# A minibinder for a DinB family protein

A phenylalanine on one of the target's helices sits amid valines and leucines, with more phenylalanines on a nearby loop. This oily patch, edged by histidines and an arginine, belongs to a DinB family protein from Ignavibacteria. The binder has 68 residues in three helices.

Target sequence: MRTNINELIAGYGDIINKSLQLFSNLKHEQINKKPSPKSWSAAECLAHLNAYADAYLKNTGRNFSKRNNNDAEKEFVPRLLPAKFIKVVGPDVKIKLKSIHVGESSRSNIDKDIVDRFIGYQNEFINILQNVSYSDLRQIKVASPFFRLLKFQLGEMLLLTLYHQQRHLNQAERAINS

Starting binder: DEERRRRERLEMLMEKMAEAMYEHFLGHDDDDPKERREFIEVMREMFRQAAREVGDEDALEAFELALE

Structure prediction before any mutation:
């Protein structure tokens, strides 16, 4: 598992583009549609992602080192255990359950402005990536919002967040199309 | 002994925290026991490494506070 600043920026840009594609023309009822009572709506997926984005951004120090030429192209590799964690929360799950098409929908009740807030968080991540140096990716530590002893390198947090958002956007797309 | 009891409690809290995190990240409509087991094991490994860095007493305090 490896990335660079340019790939991360492109990834967050793709999250914005997919969000606009999926959600721009949906009504409140459509974004709040649940595939079943136990399954999240697209709005619930975004609320979940926004809570994590807010918490991670609050935990991220902004004292960035001077950026060098070609920093955006330098390869970043997460540590071994963080890499395993990123993989298990990411979009590339090998096991897909067969859909059980019971046909019954229910609804959450989340304001559609959750979409604008989600896009706003992606722009904040891109802004960080536009201003960090390569050394910042390893040297800045970000505490997990779950547990203060669980700390990621800034590059690990940015890659984790990207993969986690890709996973839940895929889930949100399934909820819209259920 | 007391040290053994402390380690047993620490492992129990690590498992509880890993399960809570699974529900927060992945525990929705995915019905895959293998994915759950893999996530929990990865999280427990990360928690054990964090505990080694700060020591069992400090780790236990942190887990107890987080799971209250």
């Amino acid at each position: 598992m490896r990335t660079n600043i340019n790939e991360l920026i492109a990834g967050y840009g793709d999250i914005i583009n997919k969000s606009l594609q999926l959600f721009s023309n949906l009504k409140h009822e459509q974004i709040n549609k649940k595939p079943s009572p136990k399954s999240w709506s697209a709005a619930e997926c975004l609320a979940h992602l926004n809570a994590y984005a807010d918490a991670y951004l609050k935990n991220t120090g902004r004292n960035f080192s001077k950026r060098n030429n070609n920093d955006a192209e330098k390869e970043f590799v997460p540590r071994l255990l963080p890499a395993k964690f990123i993989k298990v929360v990411g979009p590339d799950v090998k096991i897909k359950l067969k859909s059980i098409h019971v046909g019954e929908s229910s609804r959450s009740n989340i304001d559609k402005d959750i979409v604008d807030r989600f896009i706003g968080y992606q722009n904040e991540f891109i802004n960080i990536l536009q201003n960090v140096s390569y050394s910042d990716l390893r040297q800045i530590k970000v505490a997990s919002p779950f547990f203060r002893l669980l700390k990621f390198q800034l590059g690990e947090m940015l890659l984790l967040t990207l993969y986690h958002q890709q996973r839940h956007l895929n889930q949100a797309e399934r909820a819209i199309n259920s | 002994d007391e040290e053994r009891r402390r380690r047993e409690r620490l492992e129990m809290l690590m498992e509880k925290m890993a399960e809570a995190m699974y529900e927060h990240f992945l525990g929705h409509d995915d019905d895959d026991p293998k994915e759950r087991r893999e996530f929990i094991e990865v999280m427990r490994e990360m928690f054990r490494q964090a505990a080694r860095e700060v020591g069992d007493e400090d780790a236990l305090e942190a887990f107890e506070l987080a799971l209250e």

All structures here are computed, and each outcome reflects how a structure prediction model rates the interface, with nothing measured. Every replacement is in the binder and is made on the best design so far.

## The binder's loop and second helix

What does Asp30→Tyr + Glu45→Ile do?

Result: Predicted binding is about the same. Loop residue Asp30 only grazes target Leu97, whereas tyrosine lies against target Val93, Lys94 and Ile95 and hydrogen-bonds to the Val93 backbone. Ile45 meets target Leu81 as glutamate did. The added contacts bring no clear gain, and the starting design stays.

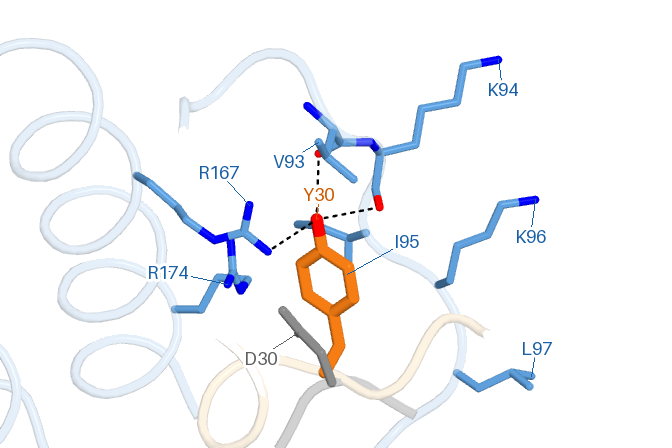
Asp30→Tyr near target Val93, Lys94 and Ile95, with the old side chain gray, the new one orange and target residues blue. Each close-up shows one of several predicted models, with close polar atoms joined by dashes; the description keeps to bonds found in a majority of the models.

How does Val42→Gly + Phe63→Ile fare?

Result: The design is far less likely to bind, by the model, and has no reliable pose. Val42, on helix 2, rested on target Lys84 and Phe85, and Phe63, on helix 3, on target Phe147. Both replacements remove hydrophobic surface, and glycine may also loosen the helix.

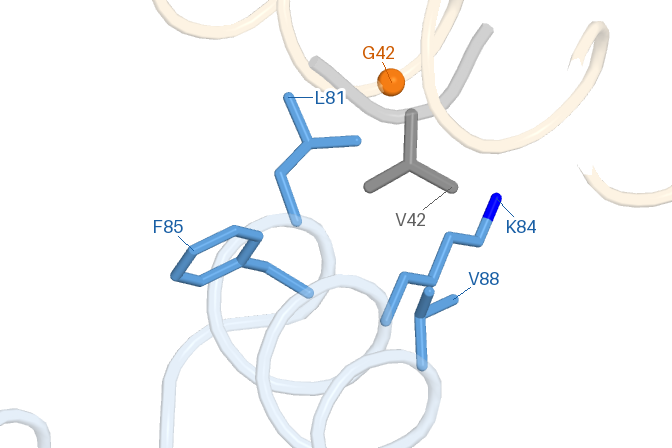
Val42→Gly beside target Leu81, Lys84, Phe85 and Val88.

What about Met43→Tyr + Ala59→Phe?

Result: It performs about equally in silico. Tyr43 keeps methionine's contact with target Phe85 and adds Leu150, while Phe59 reaches target Phe147. Elsewhere, binder Met17 leaves Phe147, and binder Ala50 and Val54 leave target Leu149, so gains and losses may cancel.

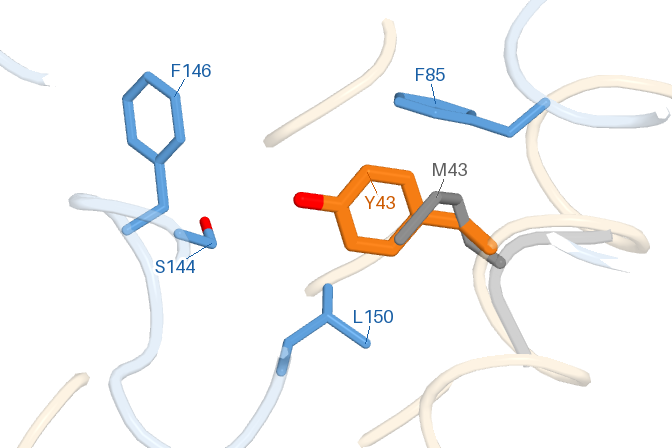
Met43→Tyr among target Phe85, Phe146 and Leu150.

## The end of helix 1 and its neighbours

What follows from Leu26→Pro + Asp30→Tyr?

Result: Predicted binding is much weaker, with no dependable placement on the target. Leu26 lay against target Val89 and Arg167. Since Tyr30 was tolerated earlier, proline is the likelier cause: it gives up leucine's reach and may distort the end of helix 1.

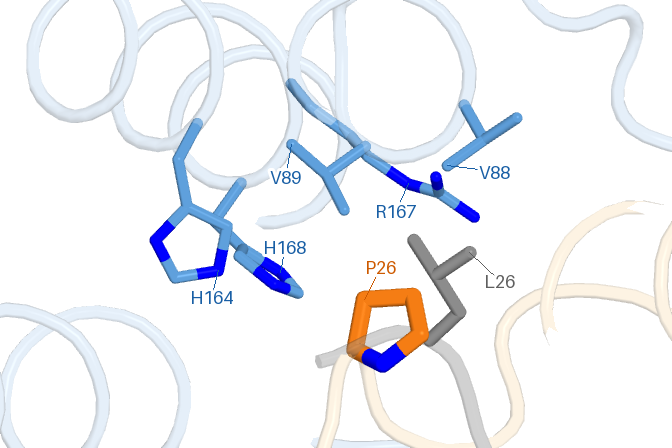
Leu26→Pro near target Val89, His164 and Arg167.

How does the model rate Met21→Lys + Glu38→Trp?

Result: Predicted binding hardly moves. Lys21 keeps methionine's contact with target Phe146 and hydrogen-bonds to its backbone. Trp38 touches target Lys87 as well as glutamate's partner, Val88. Binder Phe25 and Phe39 both lose target Phe85, however, which may offset these additions.

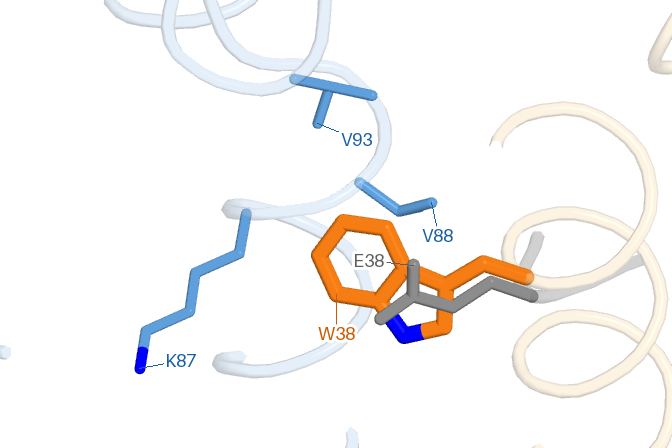
Glu38→Trp beside target Lys87, Val88 and Val93.

What happens with Met21→Phe + Val42→Phe?

Result: This design underperforms badly in silico. Phe21 extends from target Phe146 to Phe147 and Leu150, and Phe42 keeps valine's partners, target Lys84 and Phe85. Yet binder Phe39, Glu45 and Met46 lose target Val89, Leu81 and Phe152, respectively. The added bulk may prop helix 2 away from the surface.

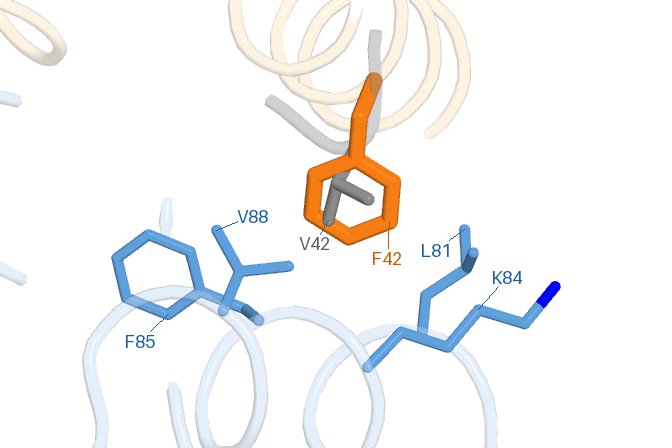
Val42→Phe against target Lys84 and Phe85.

And His28→Gln + Glu45→Ile?

Result: By the model, it is about as likely to bind. Gln28 leans on target Trp40 as histidine did, and Ile45 again touches target Leu81. No partners change, and the starting design is still the best design so far.

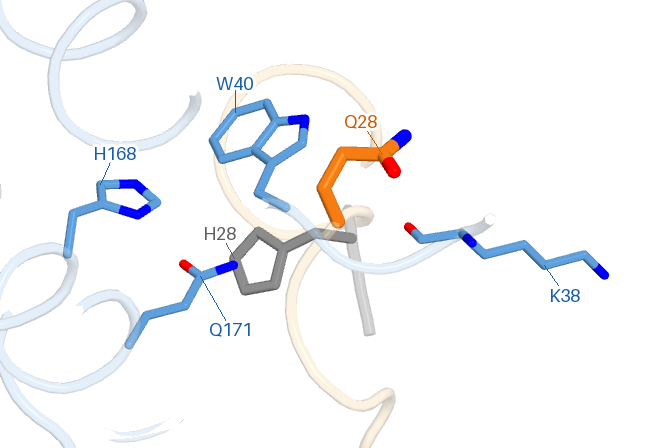
His28→Gln near target Lys38, Trp40, His168 and Gln171.

## Across the hydrophobic patch

Where does Phe39→Tyr + Met46→Arg lead?

Result: Predicted binding is far weaker, and the model finds no convincing pose. Phe39 nestled against target Phe85, Val88 and Val89, while Met46 spanned target Leu81, Phe85, Leu150 and Phe152. Burying a hydroxyl or a charge among such residues is usually costly, and either could be responsible.

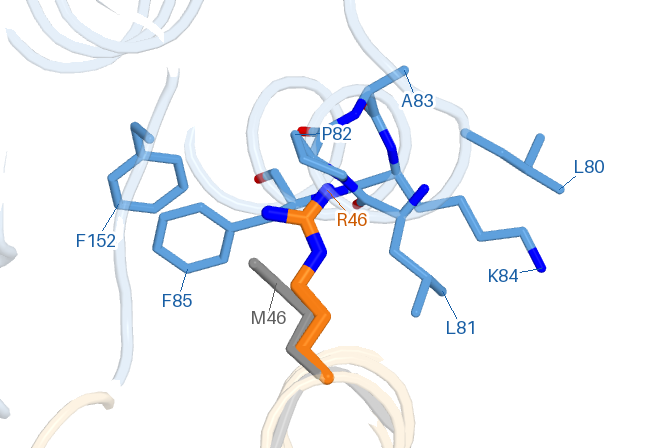
Met46→Arg, laid onto the earlier design's pose, near target Leu81, Phe85 and Phe152.

What is the effect of Ala20→Tyr + Phe47→Trp?

Result: The design is less likely to bind, by the model. Position 20 has no lasting target contact with either side chain, and Trp47 meets target Phe147 and Leu150 just as phenylalanine did. The contacts do not explain the drop.

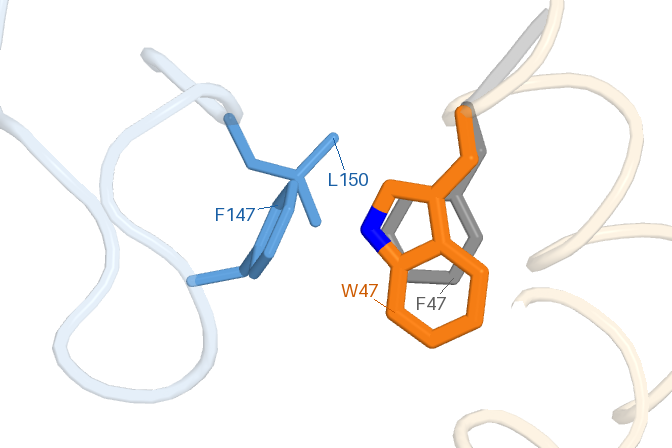
Phe47→Trp beside target Phe147 and Leu150.

How does Met17→Ile + Leu26→Asp compare?

Result: It underperforms by a wide margin in silico, leaving the pose uncertain. Met17 touched target Phe147, and Leu26 target Val89 and Arg167. Aspartate might seem a match for arginine, but it is a poor neighbour for valine. Lost hydrophobic packing is plausible, though Ile17 may contribute.

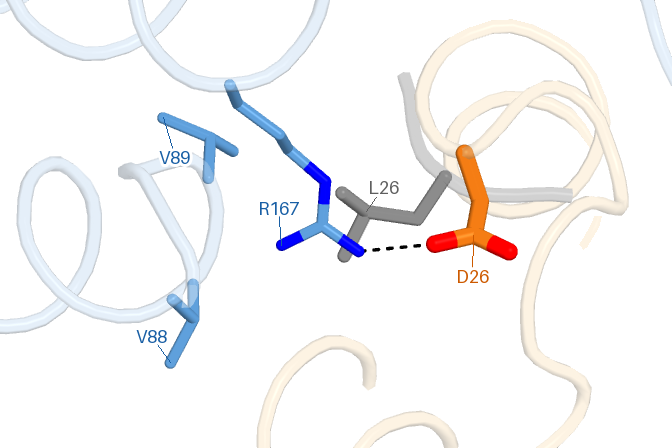
Leu26→Asp near target Val88, Val89 and Arg167.

## Around the target's Trp40 and Arg167

What comes of His28→Pro + Lys34→Glu?

Result: Predicted binding is stronger, making this the best design so far, and both replacements carry forward. His28 lay on target Trp40, while Pro28 also meets target Lys38 and Ser39. Proline may stiffen the loop in a suitable shape. Position 34, on helix 2, makes no consistent target contact before or after, but its charge reversal could still matter.

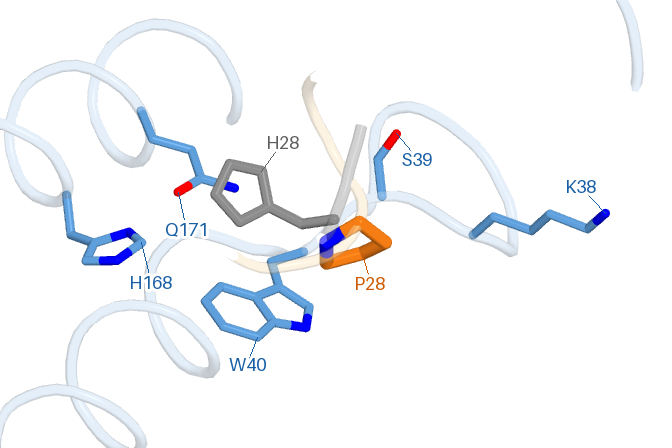
His28→Pro beside target Lys38, Ser39 and Trp40.

What does Phe25→Ser + Glu35→Asp change?

Result: Predicted binding is weaker. In the best design so far, Phe25 fits among target Tyr52, Phe85, Val89, Phe146 and His164, and its backbone hydrogen-bonds to target His48, His164 and His168. Serine keeps those bonds and adds one to Tyr52, but loses the packing. The shorter Asp35 also loses glutamate's salt bridges to target Lys96 and Arg167. Either loss could explain the decline.

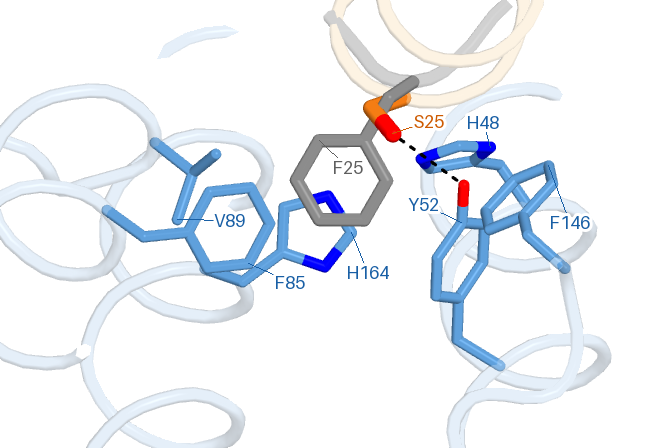
Phe25→Ser among target His48, Tyr52, Phe85, Val89, Phe146 and His164.

How about Leu26→Trp + Gln49→Lys?

Result: The design underperforms in silico. Trp26 adds target Val88 to leucine's partners, Val89 and Arg167, and position 49 still only brushes target Leu81. Binder Phe25 loses its backbone bonds to target His48 and His164, and binder Glu35 lands near the like charge of target Asp92. The large ring may displace its neighbours.

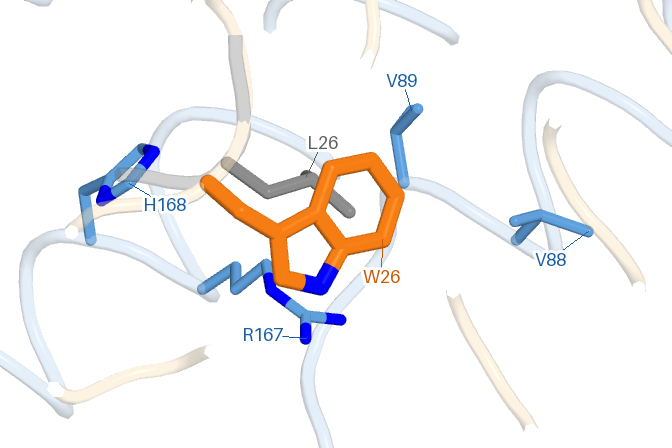
Leu26→Trp near target Val88, Val89, Arg167 and His168.

## Facing the target's Tyr52 and Phe85

What does the model make of Met21→Ala + Phe25→Met?

Result: This design is more likely to bind, by the model, and becomes the best design so far, with both replacements kept. Ala21 still touches target Phe146, and Met25 retains all of phenylalanine's packing partners and backbone bonds. Binder Met43 gains target Phe146, while binder Met46 loses target Phe152 and binder Asp29 loses target Gln171. A smaller residue and a more flexible one may let helix 1 settle better, though their effects cannot be separated.

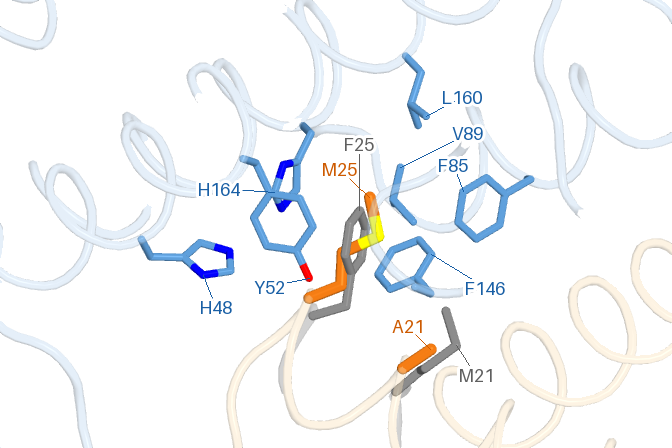
Phe25→Met and Met21→Ala near target Tyr52, Phe85, Val89, Phe146 and His164.

How does Val42→Thr + Phe63→Met turn out?

Result: Predicted binding is essentially unchanged, and the pair is not kept. Threonine, shaped much like valine, holds on to target Lys84 and Phe85, and Met63 takes over the contact with target Phe147. Alongside the glycine and phenylalanine designs, this suggests that size matters at position 42.

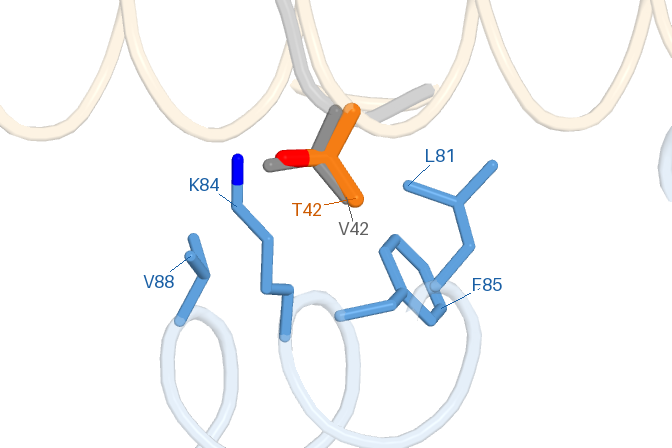
Val42→Thr beside target Lys84 and Phe85.

What happens with His24→Tyr + Met46→Ser?

Result: The design is much less likely to bind, by the model, and no pose is trustworthy. His24, on helix 1, only skimmed target Trp40, His48 and Tyr52, whereas Met46 lay against target Leu81, Phe85 and Leu150. Serine probably leaves a gap there, though Tyr24 could also crowd its surroundings.

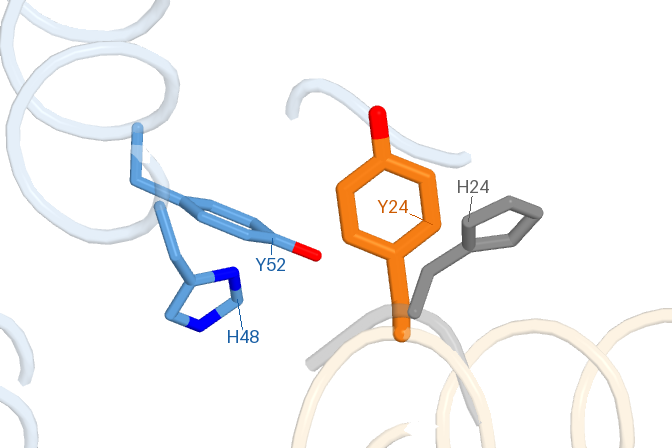
His24→Tyr, laid onto the earlier design's pose, near target His48 and Tyr52.

## What this target wants

The best design overall carries Met21→Ala + Phe25→Met + His28→Pro + Lys34→Glu. It far outperforms the starting design in silico, and its predicted interface is confident.

Final binder: DEERRRRERLEMLMEKMAEAAYEHMLGPDDDDPEERREFIEVMREMFRQAAREVGDEDALEAFELALE

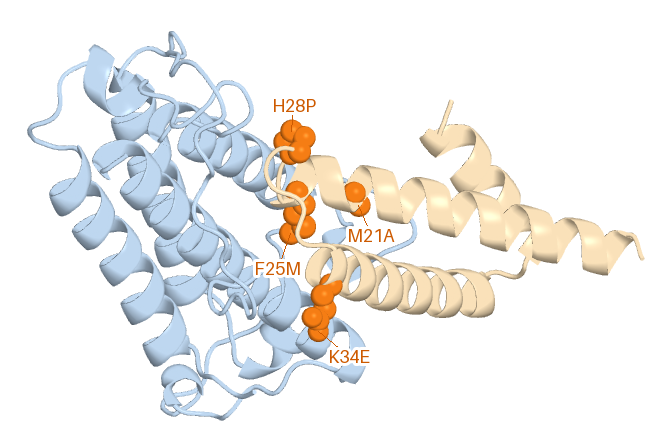
The final complex, with the target pale blue, the binder pale orange and side chains that differ from the start as orange spheres.

The predictions favor a fitted hydrophobic surface around target Phe85. Binder Met25 fills the neighbouring pocket while its backbone engages three target histidines. Binder Phe39, Met43 and Met46 cover Phe85, with a compact valine or threonine at position 42. Binder Met17, Phe47 and a phenylalanine or methionine at 63 meet target Phe147, and a small alanine at 21 suffices against target Phe146.

At the edge, the model favors binder Leu26 against target Val89, Glu35 reaching target Arg167, and Pro28 on target Trp40, paired with Glu34.

Replacements came in pairs, so individual blame remains an inference. Still, the predictions argue against polar or charged side chains at binder positions 25, 39 and 46, glycine or phenylalanine at 42, and proline, aspartate or tryptophan at 26. Extra bulk often adds local contacts while costing others, with no predicted gain in binding.